Designing a minibinder against a Parvarchaeum TOPRIM domain protein

The target was a TOPRIM domain protein from Parvarchaeum. Its site spanned two helical stretches and the loops beside them, with polar side chains alongside leucines and aromatic rings. The binder was a helical miniprotein of 67 residues. All structures here were modeled, so every effect on binding is a prediction and not a measurement.

Target sequence: MNRKCLGEIVKDIRNNSQDSVIIVEGKRDKNALRNVGISCPSIIQVSYKNNNQIYNEVLSYNREKVILMYDNDRTGETKYFKLKRFFEGLGMNLLDYRRALKNAGITYIEEIDDHLAH

Starting binder: SKEEREEIVREMEETLEKIEKLGNEEATKFYQLKLDRVRKHENAPVEDLREILEDFKRTLEEEEKKQ

The predicted pose of the binder on its target:
Amino acid sequence: MNRKCLGEIVKDIRNNSQDSVIIVEGKRDKNALRNVGISCPSIIQVSYKNNNQIYNEVLSYNREKVILMYDNDRTGETKYFKLKRFFEGLGMNLLDYRRALKNAGITYIEEIDDHLAH
Amino acid sequence: SKEEREEIVREMEETLEKIEKLGNEEATKFYQLKLDRVRKHENAPVEDLREILEDFKRTLEEEEKKQ
């Protein structure tokens, strides 16, 4: 079975972004998503925020779906699973693209626009 | 534990009542929403609930300073 290509993954994220809050670590990640057409106002940068601060921001958008866009390195994985556990314990609906992005060759979210442009 | 969870939820309830008496309707509505979600999702780890309780308490302190 062939895995999804990066373009298909980005299209799916773009389609779901209209009803989701998207969580990225920093500004370069947010810019990369916008460069590939994921430009909803509910993209939250979470560097230096604890899980409850992130949760409060997510709740302020009044959306039921959340997409966690952390880097696929060790540090990003740790942050991802901690926040995933926190949100799942409170009944948030998480859309998970982590494995698909890794299989498409993405380690750092800020790389997505470069990979897709070629 | 369920006992630890129930104690934390009770403290959230008590803290929210104090926030409500101070008159900030927007904060009351927001923290009522958070309390309702905690009550609905019984599987949340206790350590996460303690983080949320600290947020309730910090907000109460901030509202008290406005008096």

At the start, the binder's second helix laid Phe30 and Lys34 against the target's Asn56 and Leu59, and sent Arg37 toward the target's Glu64. The following binder loop, with His41 and Ala44, covered the target's Gly89, Leu90 and Gly91. The third helix brought Ile52 to the target's Phe86 and Leu90, Glu47 and Asp48 to its Arg85, and Asp55 to its Asn52 and Asn56. This was the first baseline, meaning the best design so far, on which each variant was built.

With K34R, R37Q and D48E in place, predicted binding was far weaker than for the baseline. The variant had no reliable docked position. Binder Lys34 had hydrogen-bonded to target Asn52 and Asn56, while binder Arg37 and Asp48 had formed salt bridges with target Glu64 and Arg85. Glutamine cannot form a salt bridge, and the other swaps kept their charge but changed their reach. Any of these could have mattered.

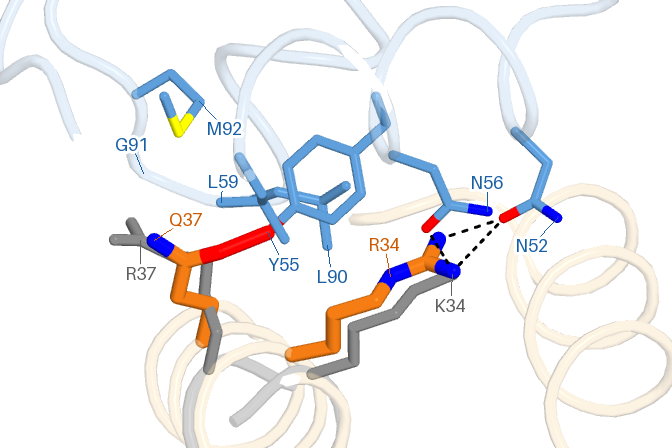
K34R and R37Q near target Asn52, Asn56 and Leu90, with old side chains in gray, new ones in orange and target residues in blue. In every panel, a dashed line is a polar contact in that particular model; some don't hold up in repeat predictions, and the text doesn't count them.

With V38I and A44P, computed binding came out weaker than for the baseline. Binder Val38 had only grazed target Leu90, and binder Ala44 had rested on target Gly89. The variant's placement was uncertain. Isoleucine adds bulk and proline restricts the backbone, so either may have disturbed the fit around the loop.

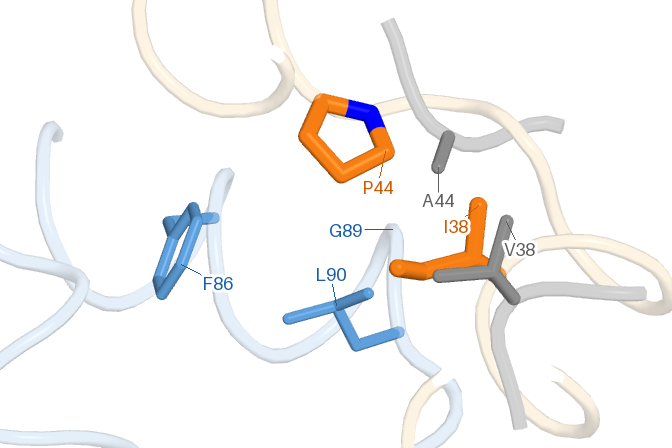
A44P and V38I beside target Phe86, Gly89 and Leu90.

According to the structural model, K2E decreased binding to the target. This swap reversed a charge near the beginning of the binder's first helix. Neither side chain kept contact with the target, so the contacts did not explain the loss.

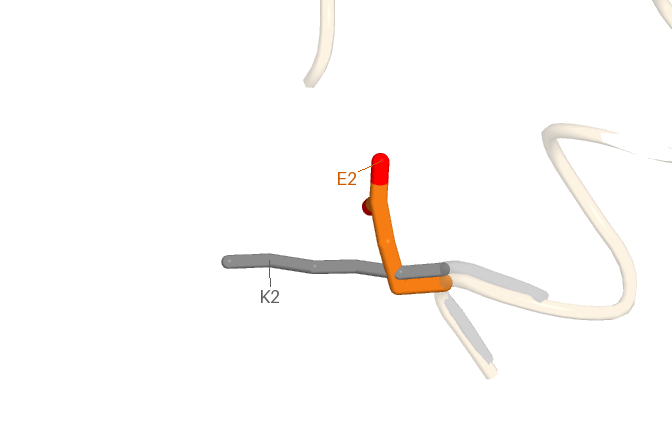
K2E, with no target residue close enough to be drawn.

The H41A variant was predicted to bind less tightly than the baseline. In the binder's loop, histidine had covered target Leu90 and Gly91, whereas the small alanine reached only Leu90. Binder Arg37 gained contact with target Met92 but lost its hydrogen bond to the Leu90 backbone. In this design, the ring may have helped seat both the loop and the arginine.

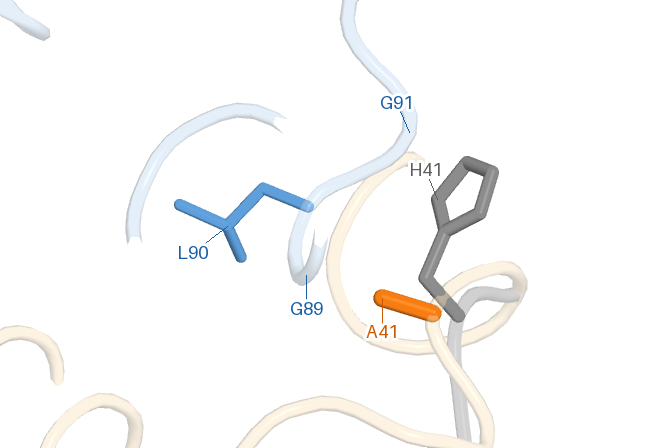
H41A beside target Gly89, Leu90 and Gly91.

Against the baseline, the variant with F30Q, R37Y and E47D lost heavily on predicted affinity. No dependable complex emerged. The swaps removed the binder ring lying on target Asn56 and Leu59, removed the positive charge facing target Glu64, and shortened the acid paired with target Arg85. Each was a plausible cost, but their shares could not be separated.

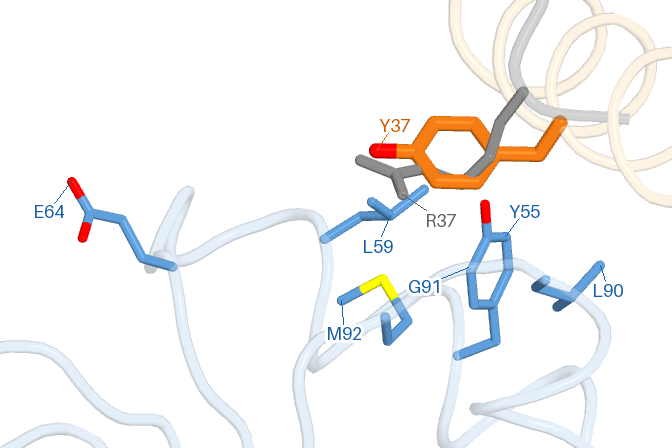
R37Y among target Tyr55, Leu59, Glu64 and Leu90.

With E62Q in place, modeled binding was stronger than for the baseline. This position in the binder's third helix had no lasting contact with the target as either glutamate or glutamine. The swap removed a negative charge from an acid-rich stretch, which might have helped indirectly, although the contacts offered no explanation. E62Q was carried forward into the new baseline.

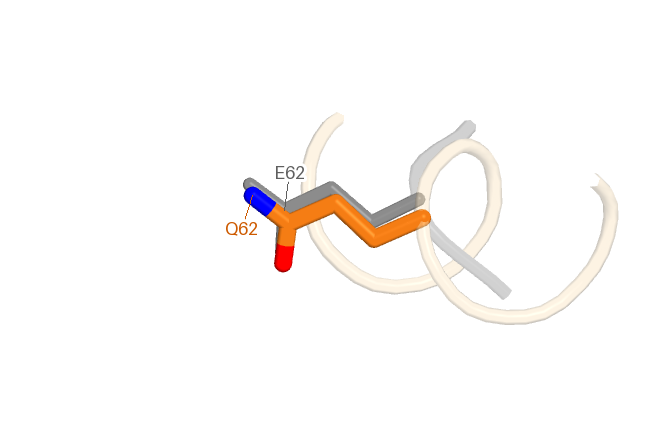
E62Q, with no target residue near enough to appear.

With L33K and A44V, predicted binding came out far weaker than for the baseline. Binder Leu33 had just brushed target Leu59, and binder Ala44 had sat against target Gly89. One swap put a charge beside a hydrophobic residue and the other put a branched side chain into the loop, but with no trustworthy placement, neither effect could be traced.

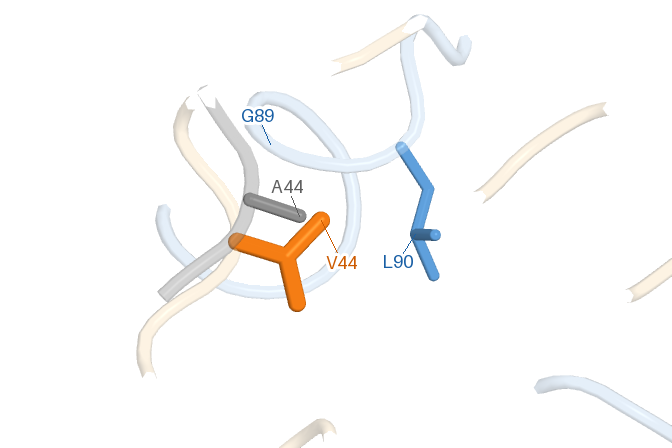
A44V next to target Gly89 and Leu90.

According to the model, L33K alone sharply decreased binding. Again the binder found no convincing position. On this baseline, then, the lysine was enough to cause a large loss without the valine at binder position 44. The leucine's faint contact with target Leu59 hardly explained an effect of that size.

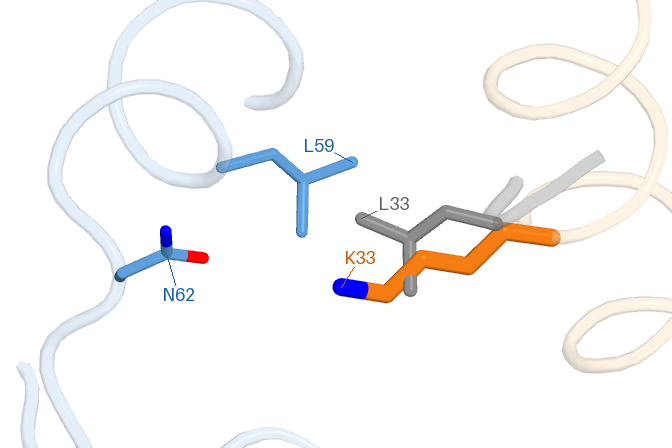
L33K near target Leu59 and Asn62.

The variant with A44V, D48E and D55E was computed to bind less tightly than the baseline. Binder Val44 spread across target Phe86, Gly89 and Leu90, and binder Glu48 added a hydrogen bond to target Asn51. Binder Glu55 kept the hydrogen bonds to target Asn52 and Asn56 but no longer lay against Asn52. Elsewhere, binder Ile52 left target Leu90, and binder Glu51 lost its hydrogen bond to the backbone of target Asn52. Together, the larger side chains may have nudged the third helix out of its close fit.

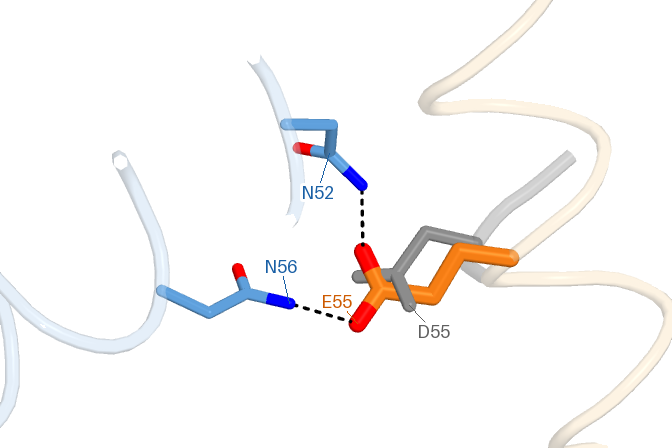
D55E facing target Asn52 and Asn56.

Against the baseline, the variant with K34S, H41V and I52S lost by a wide margin on predicted affinity. It could not be docked with confidence. Binder Lys34 had hydrogen-bonded to target Asn52 and Asn56 while lying along Tyr55 and Leu59. Binder His41 had met target Leu90 and Gly91, with a hydrogen bond to the Leu90 backbone, and binder Ile52 had covered target Phe86 and Leu90. Shrinking all three probably stripped away too much of the interface.

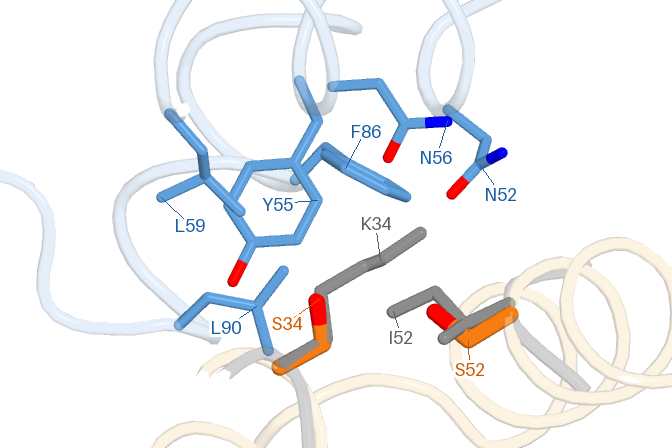
K34S and I52S, laid onto the earlier design's pose, near target Asn52, Tyr55, Asn56, Phe86 and Leu90.

With E26K and H41Y in place, expected binding was weaker than for the baseline. Binder position 26 stayed clear of the target. Binder Tyr41 still covered target Leu90 and Gly91 but lacked histidine's hydrogen bond to the Leu90 backbone, and binder Glu51 lost its bond to the backbone of target Asn52. The lost bonds may have mattered, though the charge reversal could also have contributed.

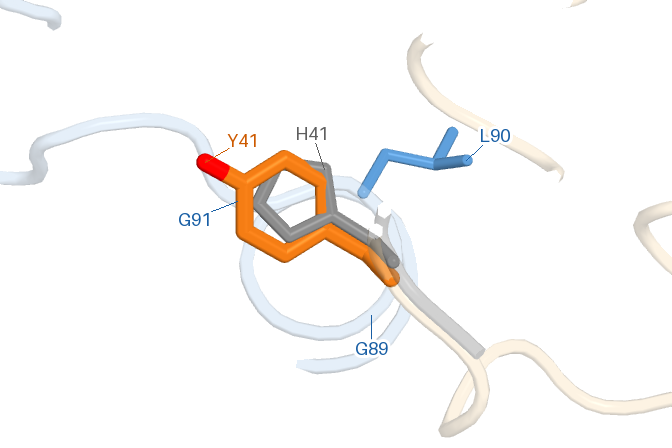
H41Y against target Gly89, Leu90 and Gly91.

With E17K, K21A and E42K, computed binding came out stronger than for the baseline. Positions 17 and 21 lay in the binder's first helix and position 42 in its loop, and none held a contact with the target before or after. Together the swaps made the binder less negative, so an indirect effect on electrostatics or folding was possible, but no single swap could be credited. All three joined E62Q in the baseline.

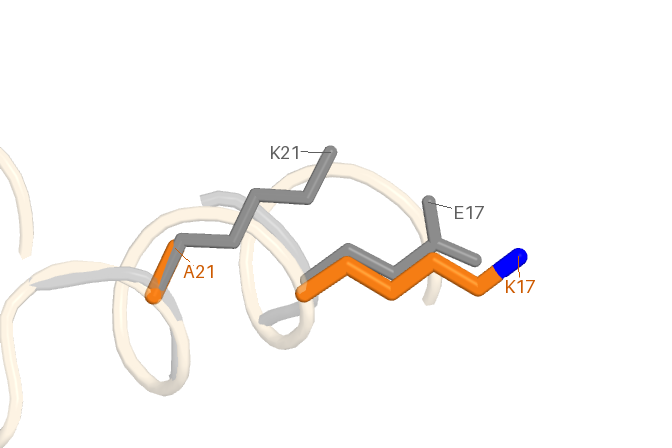
E17K and K21A, with no target residue within drawing range.

According to the structural model, V46A with I52F decreased binding. Binder position 46 made no persistent target contact. Binder Phe52 kept isoleucine's contacts with target Phe86 and Leu90 and also reached target Asn52 and Tyr55. Binder Arg37 gained a salt bridge to target Glu64 but lost its bond to the Leu90 backbone. Binder Ala44 traded side-chain contact with target Gly89 for a backbone hydrogen bond and contact with Leu90, while binder Glu51 lost its bond to the target's Asn52 backbone. These mixed changes did not clearly account for the loss.

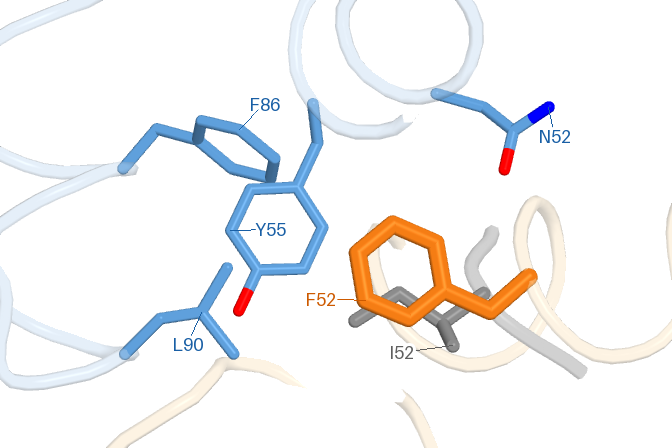
I52F among target Asn52, Tyr55, Phe86 and Leu90.

The variant with L33K and I52F was predicted to bind more tightly than the baseline. Binder Lys33 lay against target Leu59, where the leucine by then had no steady contact. Binder Phe52 again spanned target Asn52, Tyr55, Phe86 and Leu90, a largely aromatic and hydrophobic patch plausibly suited to a ring. Binder Ala44 shifted as before, and binder Glu51 let go of target Asn52. This time binder Arg37 gained the salt bridge to target Glu64 without losing its backbone bond. Both swaps had appeared in losing variants, so the benefit seemed to depend on their pairing or on the surrounding sequence. Both entered the baseline.

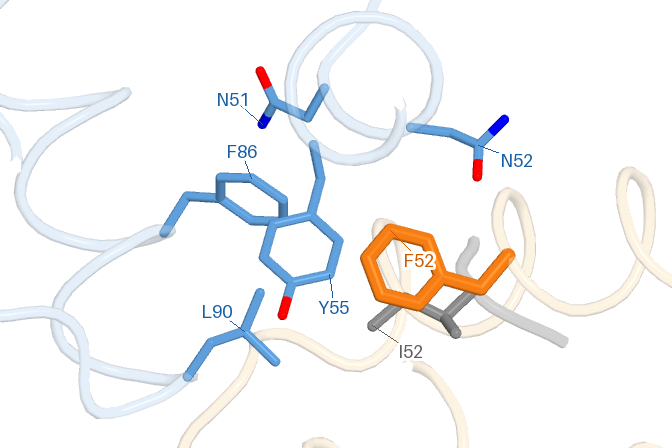
I52F with target Asn51, Asn52, Tyr55, Phe86 and Leu90 around it.

Against this baseline, the H41A variant roughly tied on predicted affinity. Alanine again kept target Leu90 and gave up Gly91, and binder Arg37 and Ala44 lost their contacts with Leu90. However, binder Lys33 gained hydrogen bonds to target Asn62 and the Leu59 backbone. These may have offset a swap that had been costly before the lysine was present. The baseline kept its histidine.

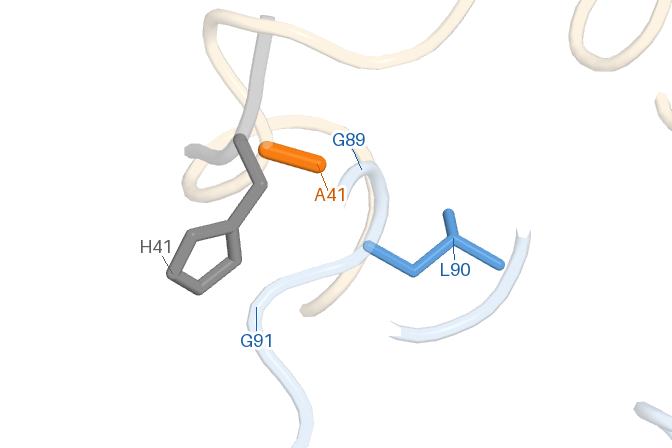
H41A opposite target Gly89, Leu90 and Gly91.

With H41A and T59V in place, modeled binding was about the same as for the baseline. The contacts changed just as with H41A alone, and binder position 59, in the third helix, stayed off the target. Exchanging threonine's hydroxyl for a methyl group thus made no evident difference, and neither swap was kept.

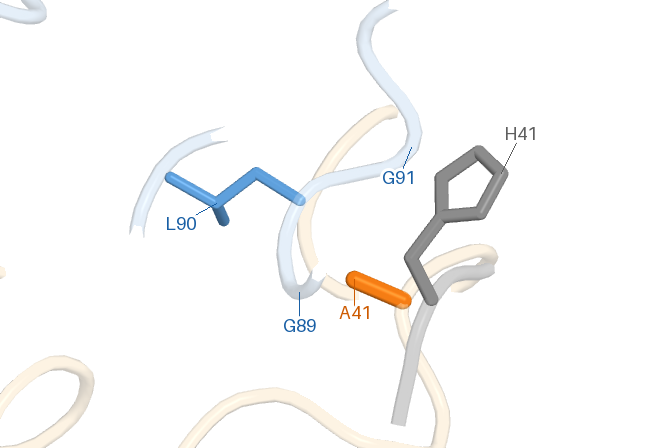
H41A alongside target Gly89, Leu90 and Gly91.

With F30H and H41L, predicted binding came out far weaker than for the baseline. No credible bound position was found. Binder Phe30 had lain on target Asn56 and Leu59, and histidine offered a smaller, more polar ring. Since this baseline tolerated alanine at binder position 41, suspicion fell on F30H, although leucine could have fitted poorly against target Leu90 and Gly91.

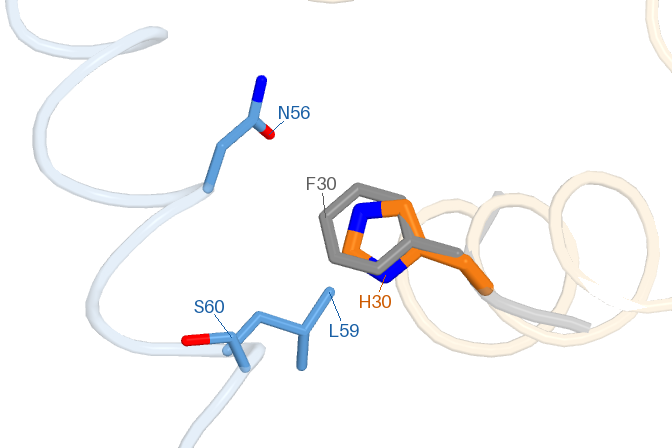
F30H, laid onto the earlier design's pose, near target Asn56, Leu59 and Ser60.

The best design overall therefore carried E17K, K21A, L33K, E42K, I52F and E62Q. Its predicted binding was far stronger than that of the starting design, and its interface was modeled with confidence.

Final binder: SKEEREEIVREMEETLKKIEALGNEEATKFYQKKLDRVRKHKNAPVEDLREFLEDFKRTLEQEEKKQ

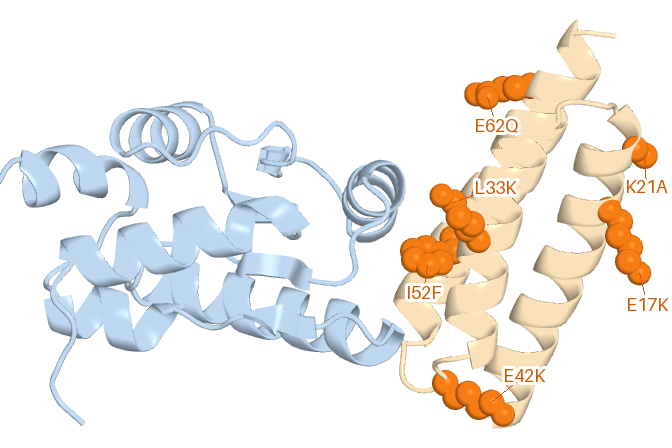
The whole final complex, with the target in pale blue, the binder in pale orange and side chains that differ from the start as orange spheres.

So what did this target want? The predictions favored a binder with hydrophobic cover at both ends of the site: Phe30 over target Leu59, and Phe52, in company with Lys33, over target Tyr55, Phe86 and Leu90. They favored the long, positive binder side chains Lys34, reaching target Asn52 and Asn56, and Arg37, reaching target Glu64 and the Leu90 backbone. The short acids Asp48 and Asp55 faced the target's asparagines. In the binder's loop, a small Ala44 lay backbone to backbone with target Gly89, and position 41 suited histidine, with alanine tolerated only in the later design.

The predictions went against variants that made binder position 30 or 52 polar, replaced Lys34 or Arg37, lengthened the interface acids, or put proline or valine at position 44, though all those swaps came in combinations. They also went against K2E, and against L33K alone on an early baseline. Away from the interface, they leaned toward less negative charge, for reasons the contacts did not reveal.